# A helical minibinder against a bacterial HTH hxlR-type domain-containing protein

The target sequence is: MALVMISGKWKLRIYDVLKKGESVRYSLINTELKDISEKTLTAQLREMEQDGIITREVYPEVPPRVEYQLTSLGRSLQTVFDALNNWGLACIEFKKAEQDKAIKNPLGLQS

The starting binder, 66 residues long, is: SGKLSRREINLLRAGLAKAEREFRRVVRAEREEGKNAPEKIKEAEDVFRELMADEEAYLEELIANN

Computed backbone of the complex, before any changes:
């Protein structure tokens, strides 16, 4: 069995953080996601910026403060991202039930 | 349960279809409003298509292994 951290799943989690606020600091996003490396988070944010989903603002503080917010296109895609999130949750729920059954069945450990 | 029922499979298929319909609706509305550059909308379409292909492939794997 592979517990797959699909690239799109990180973007959906980042989206969930960003939809709650008007503009969100990089450090808060990192804290909220807990299990993401900074390297991966930075790469995901760059891809989402290239995709037109978010914008990045750099404020001239010492050290510089970096914040992200959803674009108008990003916000208009809320129903799409919600549908994908719900789909992903259903997959996880069904997969978890299968894993629990496999753990109770020794022969199922080799799935 | 540990095995996907036919009902659960249909729900997963319907969920992906819903996501695609919502995407098409949003893109159409964005194009009609003209607030976003056409190239940004196309880039979003390309990314969405790749995401959907990945999720559809995963779903078919789940079904095949059921």
């Amino acid at each position: 069995m592979a517990l797959v951290m699909i690239s799109g799943k990180w973007k959906l989690r980042i989206y969930d953080v960003l939809k709650k606020g008007e503009s969100v600091r990089y450090s808060l996003i990192n804290t909220e996601l807990k299990d993401i490396s900074e390297k991966t988070l930075t790469a995901q944010l760059r891809e989402m910026e290239q995709d037109g989903i978010i914008t990045r603002e750099v404020y001239p503080e010492v050290p510089p403060r970096v914040e992200y917010q959803l674009t108008s296109l990003g916000r208009s895609l809320q129903t799409v991202f919600d549908a994908l999130n719900n789909w992903g949750l259903a997959c996880i729920e069904f997969k978890k039930a299968e894993q629990d059954k496999a753990i109770k069945n020794p022969l199922g450990l080799q799935s | 349960s540990g095995k996907l029922s036919r009902r659960e499979i249909n729900l997963l298929r319907a969920g992906l279809a819903k996501a695609e319909r919502e995407f098409r609706r949003v893109v159409r509305a964005e194009r009609e409003e003209g607030k976003n550059a056409p190239e940004k909308i196309k880039e979003a379409e390309d990314v969405f298509r790749e995401l959907m292909a990945d999720e559809e492939a995963y779903l078919e794997e789940l079904i095949a292994n059921n």

The site is largely helical and hydrophobic, running from target L73 through V80 and L84 to W87 and F94. Binder helix 1 lies along this strip, and after a loop, helix 2 runs back beside it. None of these binders has been made or assayed, so every structure and outcome here is a prediction.

Each round makes one or two swaps in the parent sequence, meaning the best binder so far, and is judged against it.

## Helix 1 and the connecting loop

Round 1 swaps L to Y at position 12, and the modelled interaction gets much weaker. Binder L12, in helix 1, nestles among target W87, A90, C91 and F94 and shares a backbone hydrogen bond with W87. The tyrosine variant cannot be placed reliably on the target. A plausible inference is that this hydrophobic niche has little room for a longer, rigid ring with a polar tip.

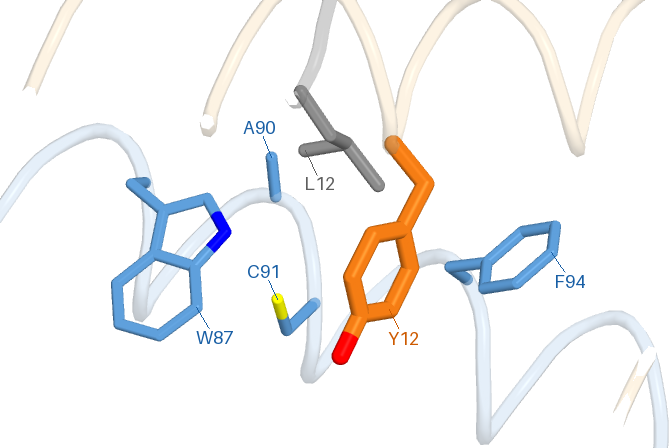
L to Y at position 12, with the old side chain gray, the new one orange, and target W87, A90, C91 and F94 blue. Each close-up shows one of several predicted models, with close polar atoms joined by dashes; only those that persist from model to model count as bonds in the text.

In round 2, N to G at position 36 leaves predicted binding about the same. This loop asparagine only grazes target S72 and L73, and glycine makes no lasting contact, so the side chain seems to contribute little. The parent sequence is kept.

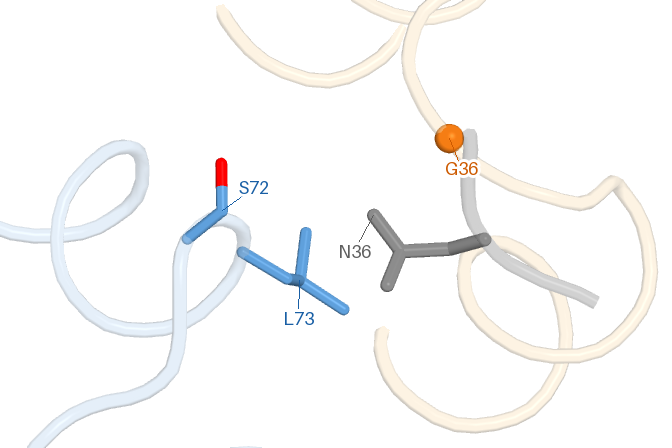
N to G at position 36, beside target S72 and L73.

Round 3 combines L to W at position 16 with E to L at position 30, and the predicted effect is strongly negative. Both sit in helix 1: L16 rests against target W87, while E30 touches target L73 and hydrogen bonds to S76. No dependable arrangement emerges for the variant. Tryptophan may crowd W87, and leucine cannot supply the hydrogen bond, but this round cannot separate the two effects.

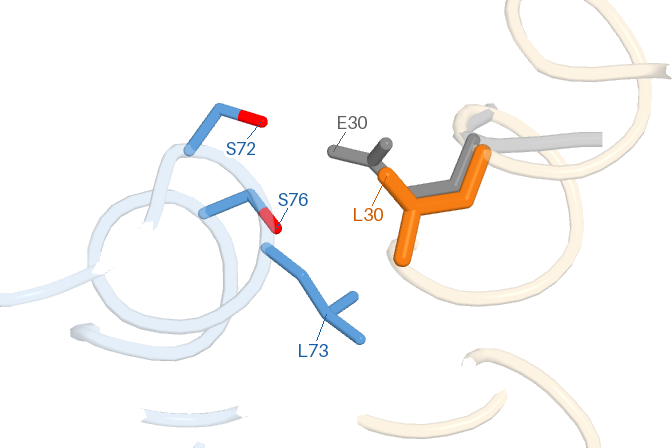
E to L at position 30, overlaid on the parent's pose, with target S72, L73 and S76.

Round 4, E to Y at position 22 plus K to H at position 40, is predicted to impair binding severely. Binder E22 hydrogen bonds to target T79 and leans on V80, whereas K40, early in helix 2, just brushes the target around D51 and L73. The variant's placement is uncertain. Losing the glutamate's polar contact is the likelier cause, although neither swap is tried alone.

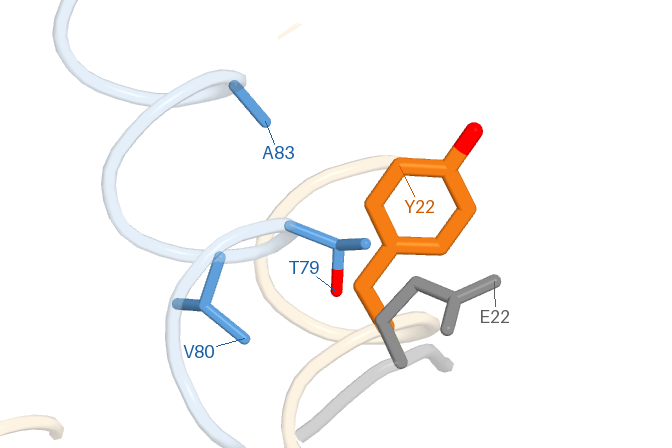
E to Y at position 22, near target T79, V80 and A83.

## The strip from target F94 to L73

With E to T at position 8, round 5 is predicted to diminish binding. Binder E8, near the start of helix 1, lies against target F94. Glutamate has a nonpolar stem that can cover an aromatic ring; threonine is shorter and less comfortable in a helix. Either difference could matter, but the model offers no trustworthy complex to inspect.

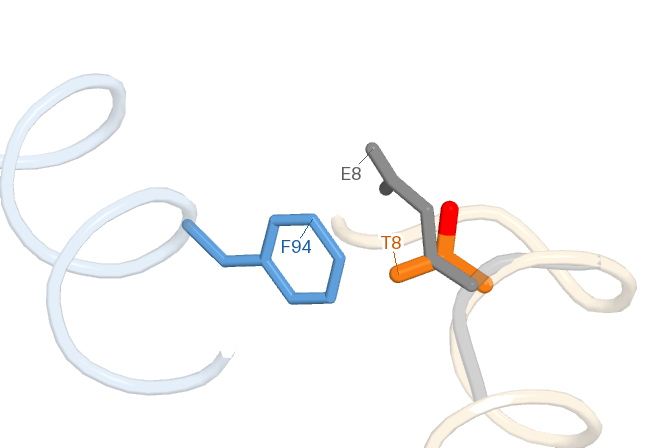
E to T at position 8, overlaid on the parent's pose, with target F94.

The modelled interaction also gets weaker in round 6, which swaps Y to L at position 58. From helix 2, the tyrosine contacts target W87 and C91. With leucine, the binder's position is poorly defined. The swap may disturb packing around W87 in this parent sequence, though the contacts do not establish why.

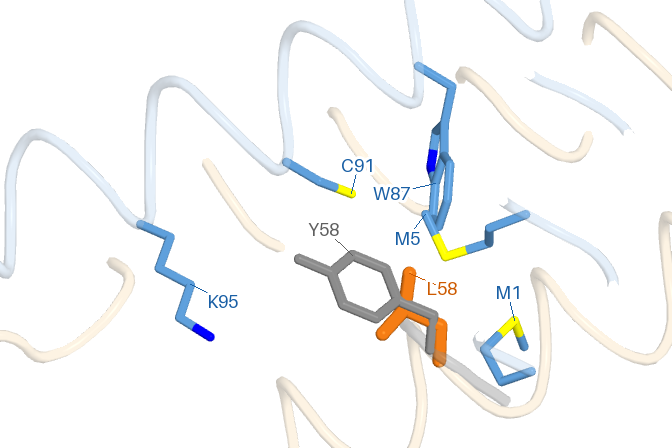
Y to L at position 58, among target M5, W87, C91 and K95.

Round 7 pairs N to D at position 36 with L to I at position 62, and the predicted effect is neutral. Binder N36 skims target S72 and L73, and L62, late in helix 2, skims target K95; neither replacement holds a contact. The binder shifts, so that its E30 gains a hydrogen bond to target S72 while its V47 leaves target D51. These changes may offset each other, and the swaps are not retained.

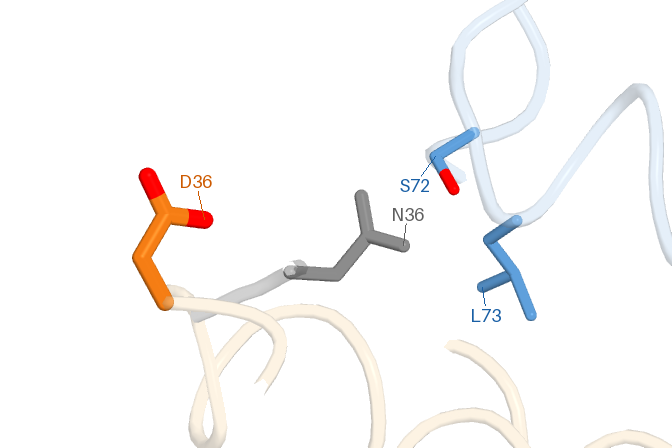
N to D at position 36, beside target S72 and L73.

In round 8, L to I at position 16 and V to E at position 26 make the modelled interaction far weaker. Binder V26 normally sits against target S76 and L77, and L16 against target W87. The variant has no well-defined binding mode. Glutamate may bring an unpaired charge into a sheltered spot, while isoleucine, branching closer to the backbone, may fit W87 less well.

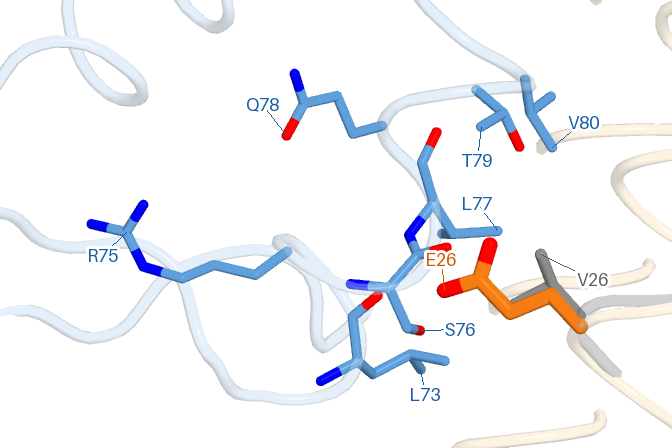
V to E at position 26, overlaid on the parent's pose, with target L73, S76, L77 and V80.

Round 9 brings G to W at position 15 and A to V at position 19, with a strongly negative predicted effect. These small helix 1 residues face the target, G15 lightly meeting its W87 and A19 fitting against its L84. The model cannot settle on a placement for the variant. Added bulk at either position could hold the helices apart.

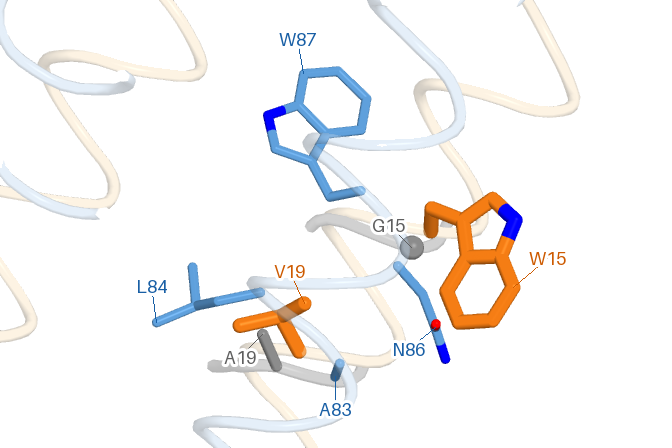
G to W at position 15 and A to V at position 19, facing target A83, L84, N86 and W87.

Together, L to F at position 16 and K to Q at position 40 are predicted to impair binding in round 10. Again the complex is too uncertain to read. Since binder K40 hardly reaches the target, suspicion falls on the fit of position 16 against target W87. Variants carrying W, I and F there all fare worse, which suggests a preference for leucine's shape, although each includes a second swap.

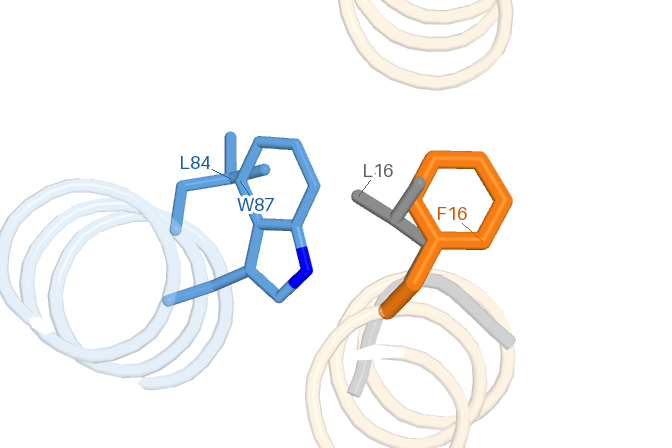
L to F at position 16, next to target L84 and W87.

Round 11 swaps E to A at position 55, and the modelled interaction gets stronger. This helix 2 position touches target W87 both before and after, so no new contact explains the gain. Alanine favors helices, and it may also spare the cost of taking a charged group out of water beside the indole ring. A55 enters the parent sequence.

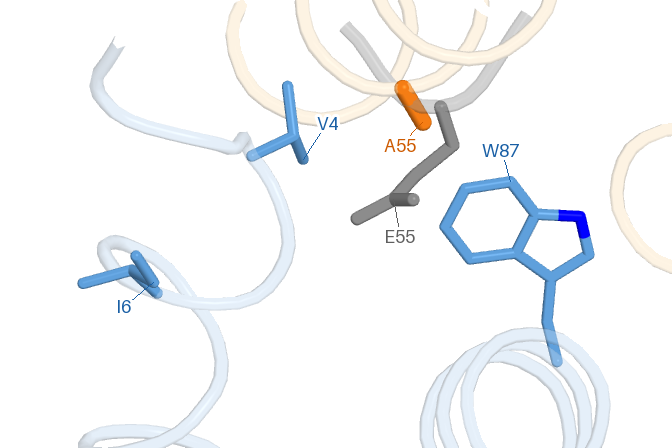
E to A at position 55, with target V4, I6 and W87.

For A to S at position 19, in round 12, the predicted effect is negative. Serine still meets target L84, but its hydroxyl is probably a poor match for that nonpolar neighbor. Elsewhere, binder E43 comes close to target D51, bringing negative charges together. Taken with round 9, this suggests that position 19 is best kept both small and nonpolar.

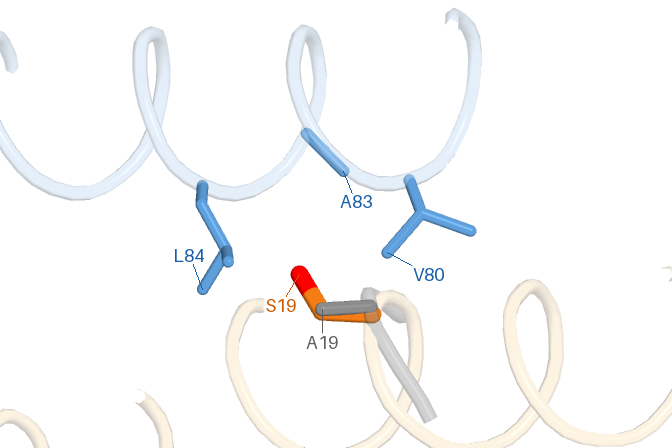
A to S at position 19, facing target V80, A83 and L84.

## Helix 2 and the surface from target D51 to M5

Round 13 introduces E to I at position 30 and D to K at position 46, a pair predicted to boost binding greatly. Isoleucine gives up the hydrogen bond to target S76 and retains only a glancing contact with L73. In helix 2, D46 has no stable partner on the target, whereas K46 forms a salt bridge with target D51.

Other contacts adjust. Binder V47 reaches target F81, and binder E50 pairs with target K11, although it also nears the like-charged D51. Binder R25 loses a hydrogen bond to target T79. Better charge matching is an attractive explanation, but neither swap can claim the gain alone. Both are carried forward.

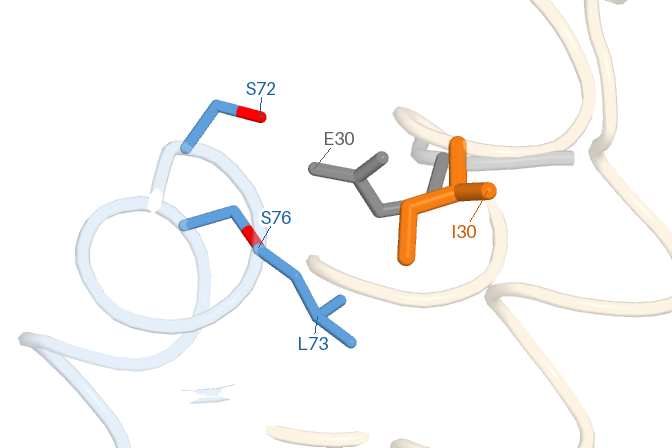
E to I at position 30, near target S72, L73 and S76.

The predicted effect is positive in round 14, which joins E to A at position 43 with Y to E at position 58. Binder E43 rests on target L73, while alanine only brushes L73 and D51. At position 58, tyrosine contacts target M5, W87 and C91, and glutamate keeps just M5. Binder L12 picks up packing against target W87, and binder F23 loses target L77.

Removing an acid near D51 may ease repulsion, though the contributions cannot be separated. Despite round 6, tyrosine at position 58 is evidently dispensable in this setting. The parent sequence takes both swaps.

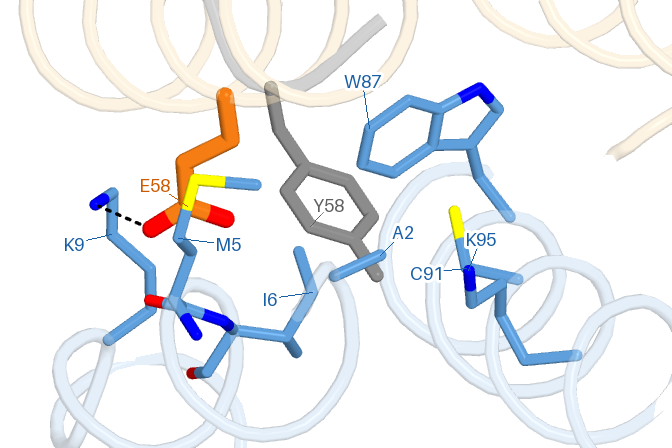
Y to E at position 58, among target M5, K9, W87 and C91.

Round 15 tries F to I at position 23 with E to Q at position 58, and the modelled interaction is essentially unchanged. In helix 1, isoleucine preserves the contact with target V80, while glutamine at 58 trades target M5 for W87. Binder V26 moves from target S76 to V80, and binder K40 and F48 gain target L73 and L77, respectively. The packing seems to redistribute without net benefit, so the parent sequence stands.

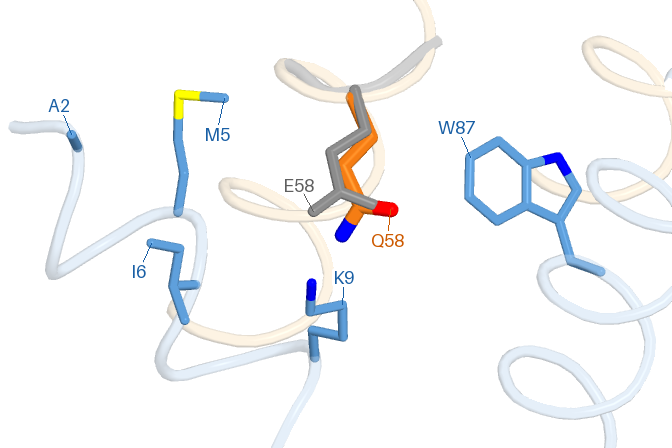
E to Q at position 58, with target M5, K9 and W87.

In round 16, E to V at position 58 has no appreciable predicted effect. Valine keeps target M5 and adds W87, while binder L51 loses touch with target L12. Charged, polar and nonpolar residues at 58 thus give similar results in this background, suggesting a tolerant edge position. E58 stays.

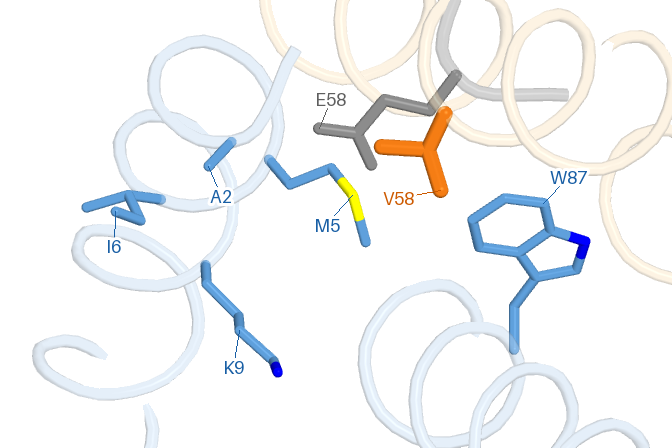
E to V at position 58, with target M5, K9 and W87.

Round 17, F to L at position 48 with L to R at position 51, is predicted to diminish binding sharply. Leucine at 48 keeps target V80 and adds L77. Binder L51 fills a hydrophobic patch formed by target L12, F81 and L84; arginine abandons it and puts a positive charge near target K11. The salt bridge from binder E50 to K11 disappears, as does the contact between binder V26 and target L77. The contacts point to arginine as the probable cause, though it is not tried alone.

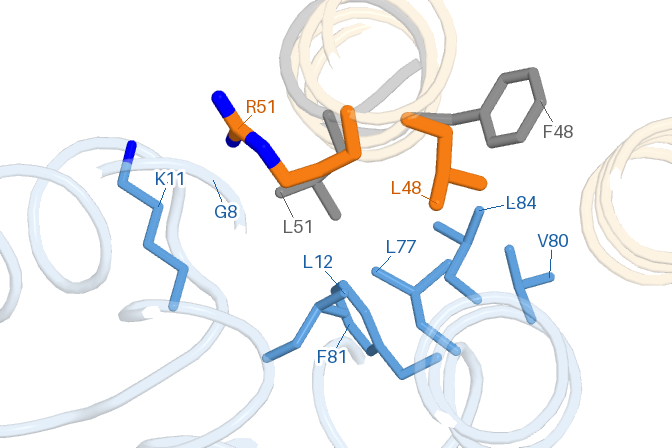
F to L at position 48 and L to R at position 51, with target K11, L12, V80, F81 and L84.

## The whole interface

The best design overall is the one from round 14: SGKLSRREINLLRAGLAKAEREFRRVVRAIREEGKNAPEKIKAAEKVFRELMADAEAELEELIANN

It carries E to I at position 30, E to A at position 43, D to K at position 46, E to A at position 55 and Y to E at position 58. Its interface is modelled with confidence, and its predicted binding is far stronger than that of the starting binder.

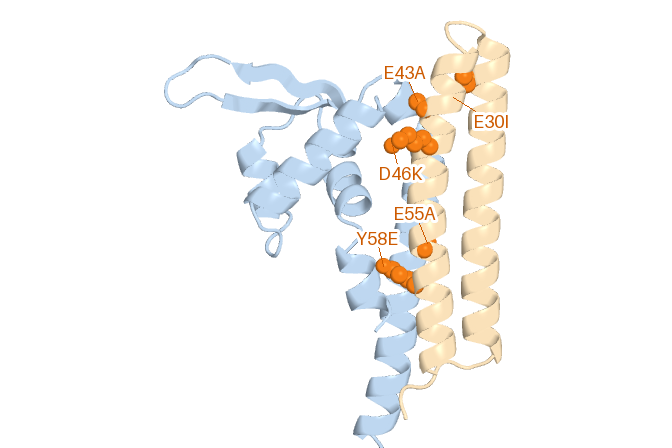
The final complex, with the target pale blue, the binder pale orange, and side chains that differ from the start as orange spheres.

The predictions favor a closely fitted hydrophobic face. On binder helix 1, that means leucines at 12 and 16 around target W87, alanine at 19 against target L84, and nonpolar residues at 23 and 26 along target V80 and L77. On helix 2, they favor hydrophobic residues at 47 and 48, leucine at 51 against target L12, F81 and L84, and alanine over glutamate at 55.

Around that core, they favor keeping binder E8 against target F94 and E22 bonded to target T79, along with complementary charges: binder K46, E50 and D54 pair with target D51, K11 and K9, respectively. Binder positions 36 and 62 appear permissive, as does 58 in the later designs. The changes to avoid, several inferred from paired swaps, are extra bulk at 12, 15, 16 or 19, a polar group at 19, charge at 26 or 51, and additional acids near target D51.